# Fitting a helical minibinder to FabZ

The starting design is a 67-residue minibinder that lays two helices and the loop between them against FabZ, a 3-hydroxyacyl-[acyl-carrier-protein] dehydratase from Algimonas.

Target: MNYKFPLGRDAVSALLPHAPPALLVDRVLSFDGKSTHAQVDVSPEWDVFRGHFPDRPILPGVLMIEMVAQTGALIGVLGEMVTKGDFLAFTGIDKARFRLPIVPGDTLDLHAELLDVRRNIYRFKGMAVCNGARALTVEFLASPLTFDS

Starting design: SIEDLYRFIMKVLARLMEKFGDRFYDFDDPEVRKALTAFLILFHQYEEKFKSEEDIRRYMRENMGLS

Co-folded model of the target and the binder:
Amino acid sequence: MNYKFPLGRDAVSALLPHAPPALLVDRVLSFDGKSTHAQVDVSPEWDVFRGHFPDRPILPGVLMIEMVAQTGALIGVLGEMVTKGDFLAFTGIDKARFRLPIVPGDTLDLHAELLDVRRNIYRFKGMAVCNGARALTVEFLASPLTFDS
Amino acid sequence: SIEDLYRFIMKVLARLMEKFGDRFYDFDDPEVRKALTAFLILFHQYEEKFKSEEDIRRYMRENMGLS
């Protein structure tokens, strides 16, 4: 497939099985064969902010990991590393470090890079950046999962 | 529906935040890492892995320490 970047939200939605509100990547700016740069606008309308925290909305760190994991899944599709109808599904975390609180209205730059593949386990490093500063660094694992029967 | 699934998953997340409090962000803590890994697996794989709300509640008890 020959993609013309940037890929907007409709194109991203067609590449991943996630649907709003579970889809957490708004657009993909580039892909170079093993790394991709995506973005998400952190919406004040997300339900999670009603409870985390009342009067002080902060994005839960685990959802930031999910954003990067979906960016990693896009590498699998964009790089044709999985069979049509599959995606790289999250299976584990090696490391995660949270450095900045993220609030509604922030835009995150999402970076994922495929590091290694061994016995059908894909290992990624990922990062979320806000205003040029790292908010999350993470290493995580994924494996192909088929949604088509 | 996917919206019902999402609301349920957000309730699970809220319960994990309540359970761990300040520890929720400490991925060096083995208990936290296990529970949040399980949450992410649930988020990604709900339709394929779980057939009922009861299955999800069992998974929560076994993997996240939620009652």

Helix 1 rests on the target's Pro21, Ala22, Val48 and Pro60. The loop reaches target Arg97 and Phe98, while helix 2 crosses target Val62, Glu66 and Phe90. All structures here, and all gains, losses and neutral effects, are computational estimates rather than measurements. Each candidate is built on and compared with the baseline, the best design so far.

## Helix 1 and nearby aromatics

Y6F+F43Y improves predicted affinity over the starting design. Binder Phe6 still lies against target Pro21 and Ala22, while binder Tyr43 keeps its ring contacts and adds a hydrogen bond to the Ala22 backbone. That bond may help, although neither mutation is tested alone. Both carry forward.

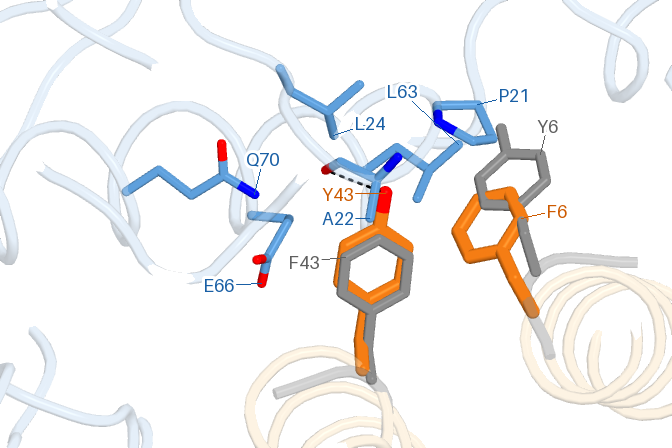
F43Y and Y6F near target Pro21, Ala22 and Glu66, with old side chains gray, new ones orange and target residues blue. Each close-up shows one of several predicted models, with close polar atoms joined by dashes; some don't hold up in repeat predictions, and the text doesn't count them.

With Y25V+Y43M, the binder is expected to bind less tightly. Binder Val25 gives up the tyrosine's contacts with target Pro60, Gly61 and Phe98, including a backbone hydrogen bond at Gly61. Binder Met43 loses the bond to target Ala22. Either loss could matter, and the pair is dropped.

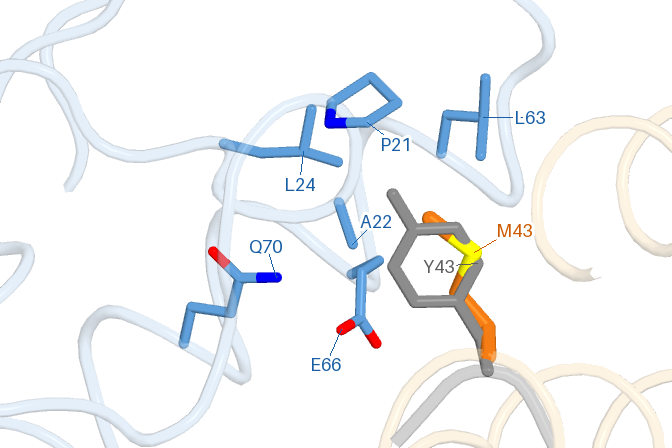
Y43M beside target Ala22, Leu63 and Glu66.

M10S is predicted to disfavor binding. Methionine in helix 1 covers target Val48, which the short, polar serine only grazes. Lost hydrophobic contact is the likely cost, so binder Met10 stays.

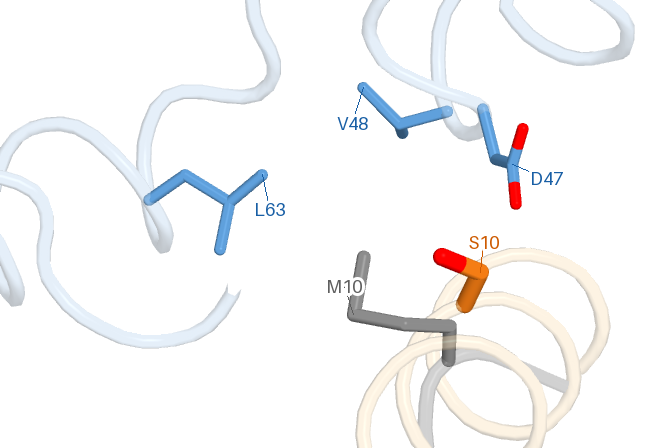
M10S near target Asp47, Val48 and Leu63.

## The loop and the middle of helix 2

F24T brings a steep decline in predicted affinity, with no reliable bound structure. The binder's Phe24 only brushes target Pro60 and Val62, so its contacts do not explain the size of the effect. The ring, which may support the loop's shape, is kept.

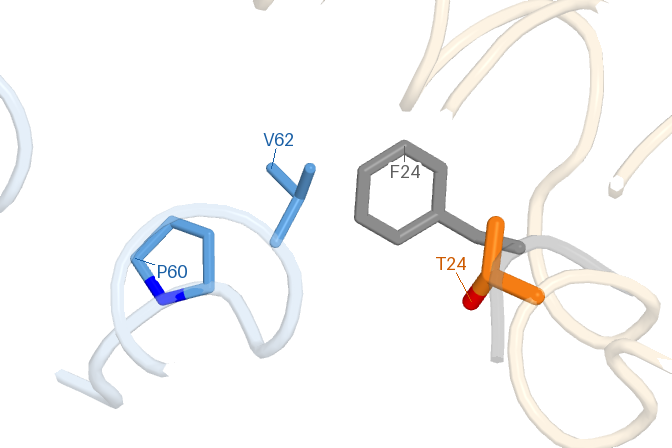
F24T laid onto the baseline's pose, beside target Pro60 and Val62.

With L40G+K49R, the binder is expected to bind far less tightly, and its placement becomes uncertain. Binder Leu40 nestles among target Val62, Ile65, Glu66, Phe90 and Ile93, whereas binder Lys49 hardly reaches target Leu145. Glycine could empty that pocket and loosen the helix, but its effect is not isolated. Neither mutation is kept.

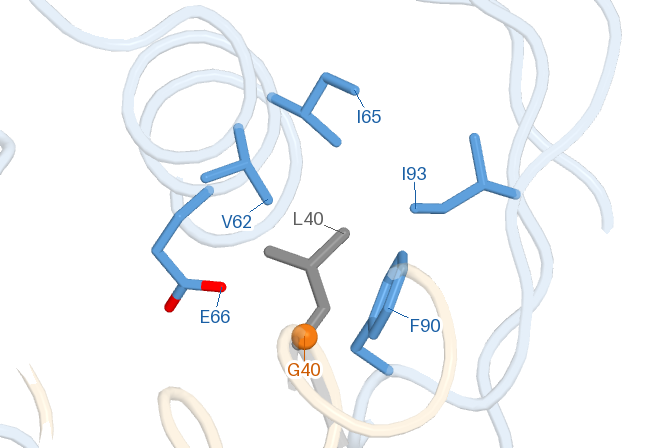
L40G among target Val62, Ile65, Glu66, Phe90 and Ile93.

F27W+L40F strongly disfavors binding in the model, leaving no trustworthy pose. The binder's Phe27 and Leu40 both touch target Ile65 and Ile93, so enlarging them together may overcrowd a shared space. The baseline stands.

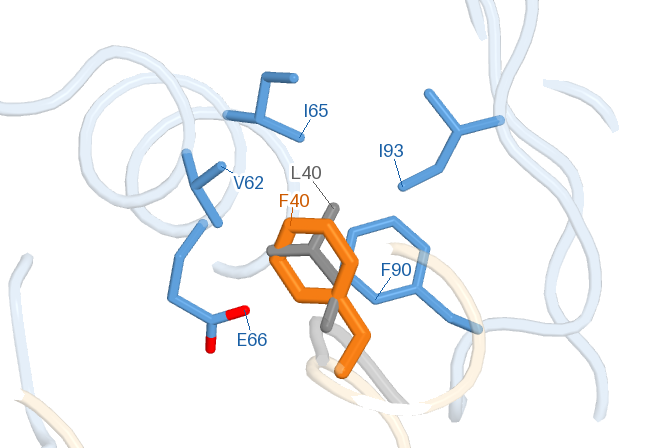
L40F facing target Ile65, Phe90 and Ile93.

Predicted affinity falls sharply with F39I, and the binder cannot be placed with confidence. Binder Phe39 leans on target Val62. The shorter, beta-branched isoleucine may fit poorly there or within the binder's own fold, and it is rejected.

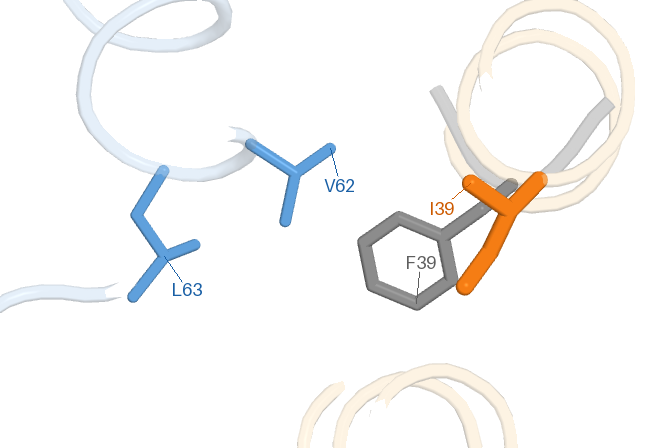
F39I next to target Val62 and Leu63.

## Around the central patch

With M17E+E48Y, the binder is expected to bind about as tightly. Binder Glu17 trades packing against target His52 and Pro60 for a hydrogen bond to His52. Binder Tyr48 stays on target Phe147 and moves its hydrogen bond from the backbone of target Asp148 to that of Pro17. These exchanges may cancel, and the baseline is unchanged.

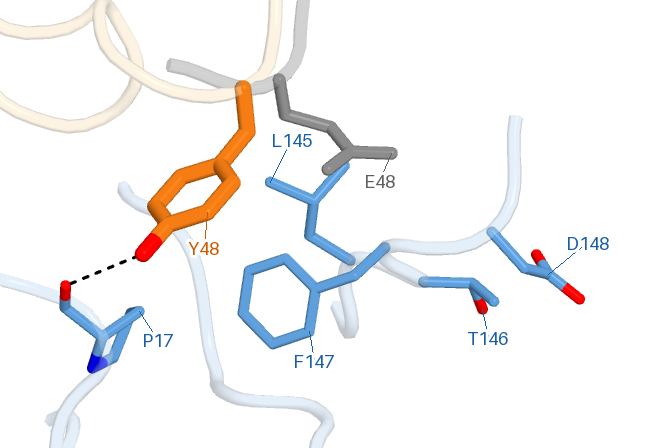
E48Y near target Pro17, Phe147 and Asp148.

I41G is computed to disfavor binding. The binder's isoleucine covers Phe90 and Thr91 on a target strand that glycine scarcely meets. Lost packing and a more flexible helix probably outweigh new contacts with target His18 and Leu24. Ile41 remains.

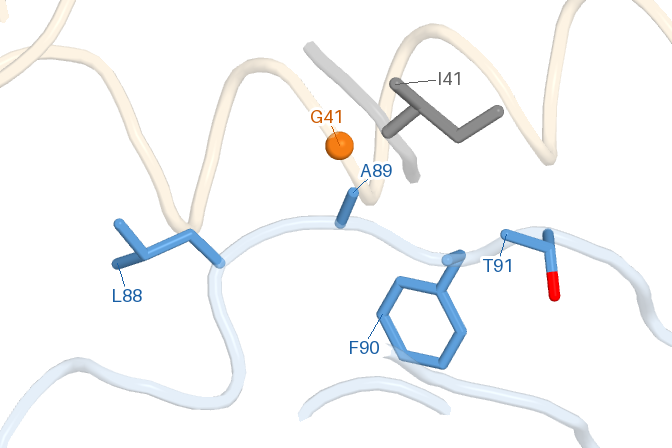
I41G over target Leu88, Phe90 and Thr91.

D28L+L40I causes a large drop in predicted affinity and yields no dependable pose. Leucine cannot make binder Asp28's salt bridge to target Arg97, and isoleucine changes the shape presented to the pocket around target Ile65. Either could be responsible, and both are discarded.

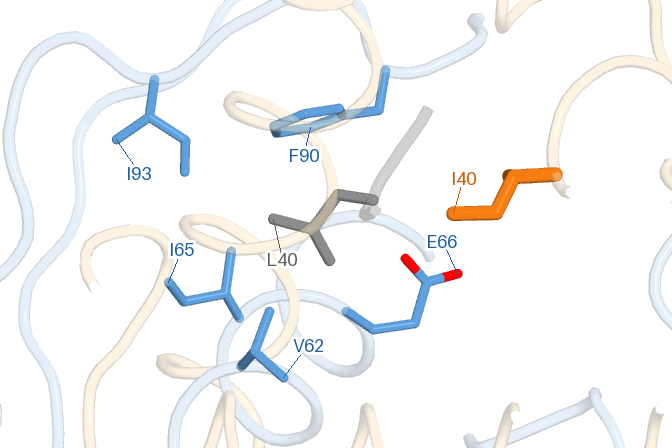
L40I laid onto the baseline's pose, among target Val62, Ile65 and Phe90.

With I2Q+Y25N, the binder is expected to bind more tightly. Binder position 2 has no lasting target contact before or after. Binder Asn25 preserves the hydrogen bond to the target's Gly61 backbone and the contact with Phe98, suggesting that a small polar group can do the tyrosine's job. The pair shares the credit and joins the baseline.

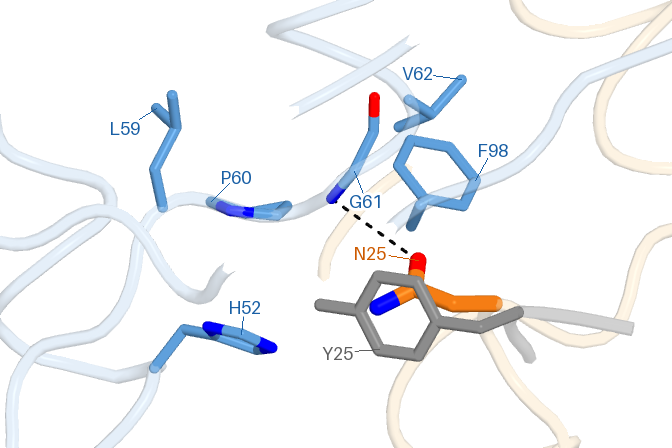
Y25N beside target His52, Gly61 and Phe98.

H44N, in helix 2, is predicted to favor binding. The histidine presses against target His18, Glu66, Phe87, Ala89 and Phe90. Asparagine sheds that packing and hydrogen-bonds to His18 and Glu66. A compact amide, able to both donate and accept, seems to suit this polar spot, and it carries forward.

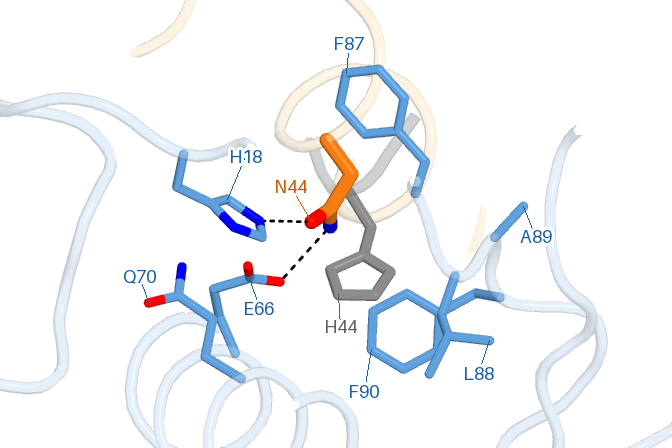
H44N near target His18, Glu66 and Phe90.

F6V+F27H lowers predicted affinity. Binder Val6 still meets target Pro21 and Ala22. Binder His27 touches target Val62 and Phe98 but loses Ile65, Ile93 and Ala96. A polar ring may suit that greasy patch poorly, though the valine could also contribute. Both phenylalanines stay.

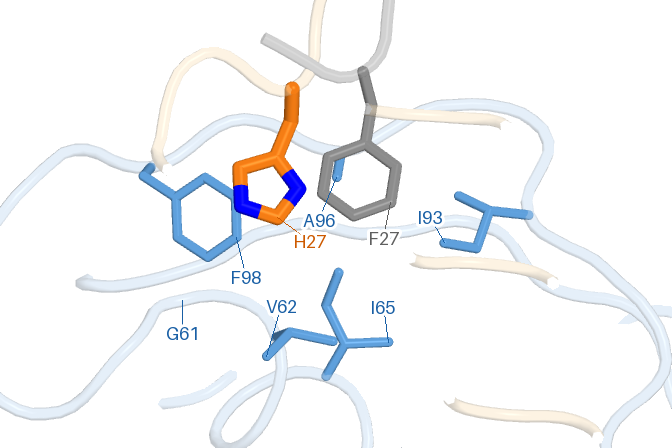
F27H among target Val62, Ile65, Ile93 and Phe98.

## The ends of helix 2 and the adjoining loop

With E47P+E48A, the binder is expected to bind more tightly. Binder Glu47 has no steady partner, whereas proline sits against target Pro17 and His18. Binder position 48 shifts from target Phe87 to Leu145 and Phe147. Compact nonpolar residues plausibly match these surfaces better than two carboxylates, and both are adopted.

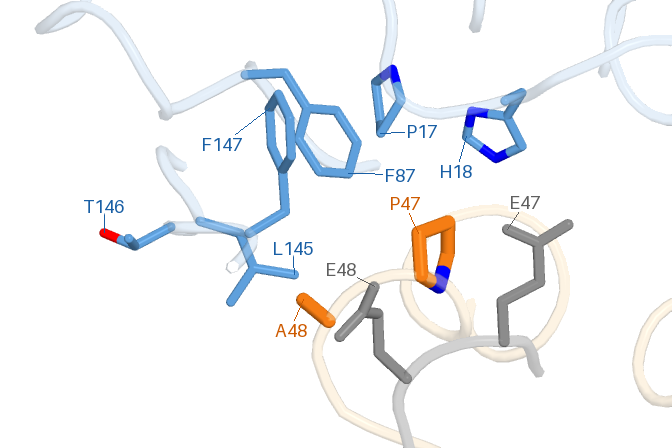
E47P and E48A near target Pro17, His18, Leu145 and Phe147.

F27K+Q45I strongly disfavors binding in the model. Binder Lys27 abandons the hydrophobic patch and only skims target Phe98. Binder Ile45 keeps target Leu145 but loses glutamine's hydrogen bond to the Phe90 backbone. Bonds to target Gly61, Ile93 and Asp94 also disappear, suggesting wider disruption. The pair is dropped.

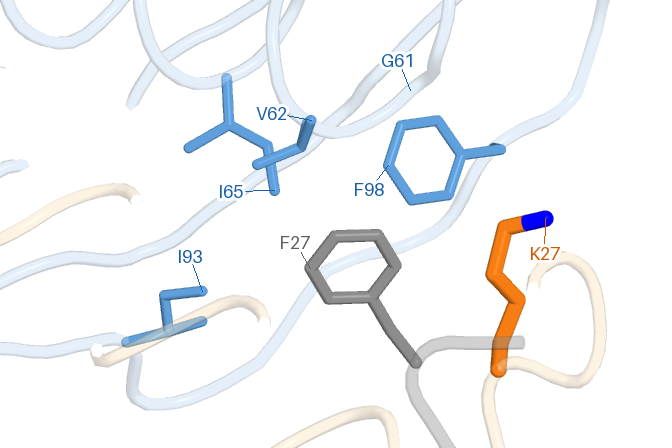
F27K facing target Ile65, Ile93 and Phe98.

L36I+Y46H leaves predicted affinity about level with the baseline. Binder position 36 contacts target Val62 with either side chain, and binder His46 loses only the tyrosine's faint contacts with target His18 and Ala22. Little seems to be at stake, and neither mutation is retained.

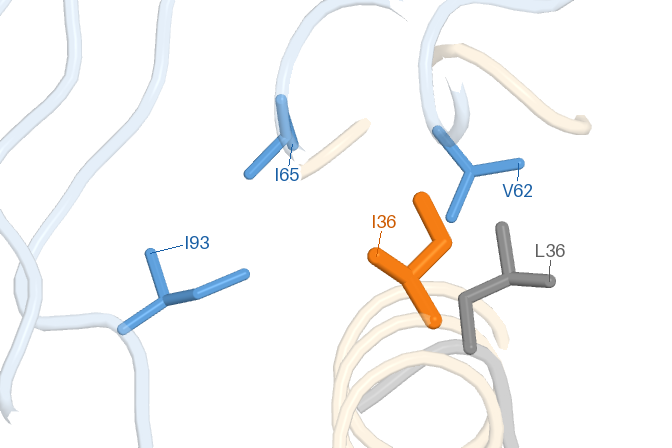
L36I beside target Val62, Ile65 and Ile93.

With R33Y+P47V, the binder is expected to bind less tightly. Binder Tyr33 keeps arginine's hydrogen bond to the target backbone at Ile93 but loses the one at Asp94. Binder Val47 leaves target Pro17 and His18 for Phe147. Either change may weaken the hold of helix 2, and the baseline stands.

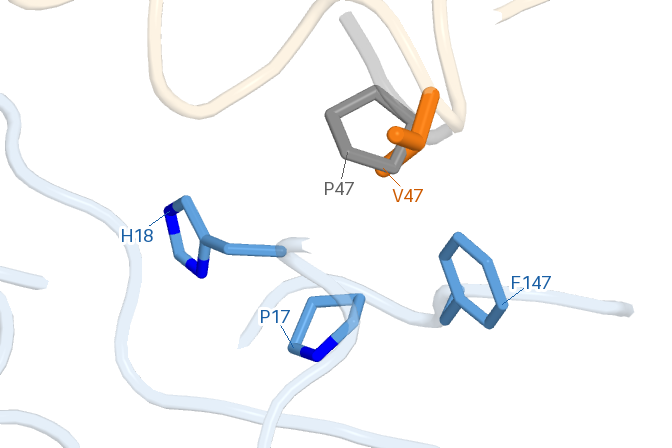
P47V near target Pro17, His18 and Phe147.

R33K+M60R is predicted to favor binding. Binder Lys33 keeps the bond to the target's Asp94 backbone and lies against Ile93 instead of hydrogen-bonding to it, a natural arrangement for a hydrocarbon chain tipped with an amine. Binder position 60, in helix 3, makes no steady contact either way but could act indirectly. Both carry forward.

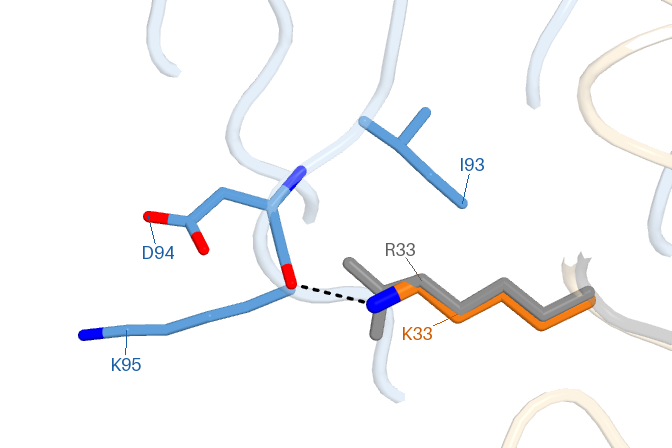
R33K beside target Ile93, Asp94 and Lys95.

A48V brings a decline in predicted affinity, so alanine stays. Both side chains touch target Leu145 and Phe147, leaving the result unexplained locally. Farther away, the binder's loop gains contact with target Phe98 but loses contacts with His52 and Val62, perhaps reflecting a shift in seating.

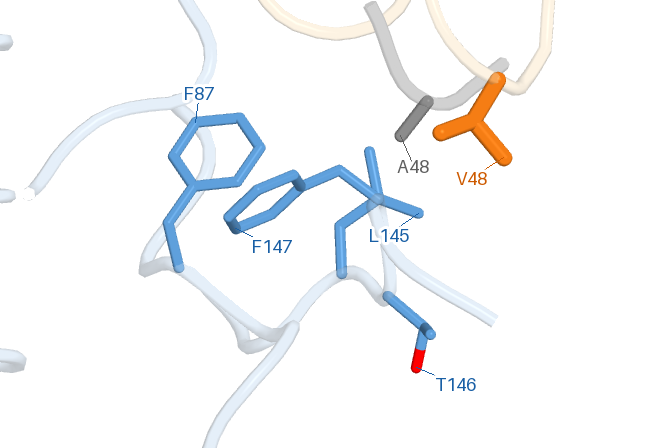
A48V next to target Leu145 and Phe147.

## The whole interface

The best design carries I2Q+Y6F+Y25N+R33K+F43Y+H44N+E47P+E48A+M60R. It is predicted to bind far better than the starting design, with a confidently modelled interface.

Final design: SQEDLFRFIMKVLARLMEKFGDRFNDFDDPEVKKALTAFLILYNQYPAKFKSEEDIRRYRRENMGLS

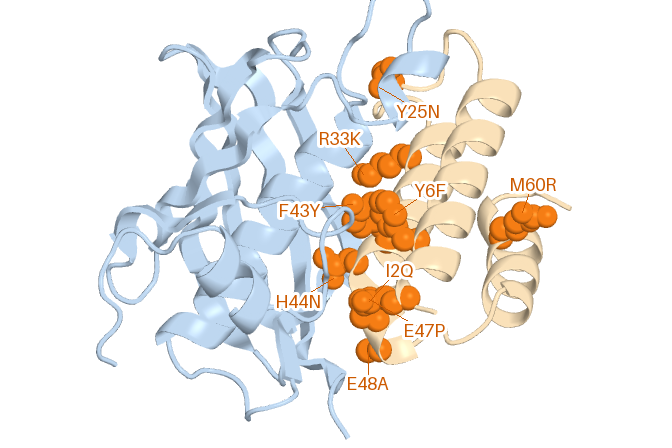
The final complex, with the target pale blue, the binder pale orange and side chains that differ from the start as orange spheres.

The predictions favor a closely fitted hydrophobic center, with binder Phe27, Phe39, Leu40 and Ile41 covering the surface formed by target Val62, Ile65, Phe90, Ile93 and Phe98. They also favor keeping binder Met10 and Phe24, despite their modest contacts.

Around that center, the preferred designs make hydrogen bonds, often to the target's backbone. Binder Asn25, Lys33, Tyr43 and Gln45 reach target Gly61, Asp94, Ala22 and Phe90, respectively, while binder Asn44 engages target His18 and Glu66. Compact Pro47 and Ala48 suit the far end of the binder's helix 2. Of the adopted mutations, only H44N is tested alone, so the rest are supported as pairs.

The predictions argue against trimming binder positions 10, 24, 39 or 41, or putting valine at 48. Paired mutations also caution against replacing Leu40, making position 27 polar, charged or bulkier, and removing the side chains that hydrogen-bond to the target's backbone.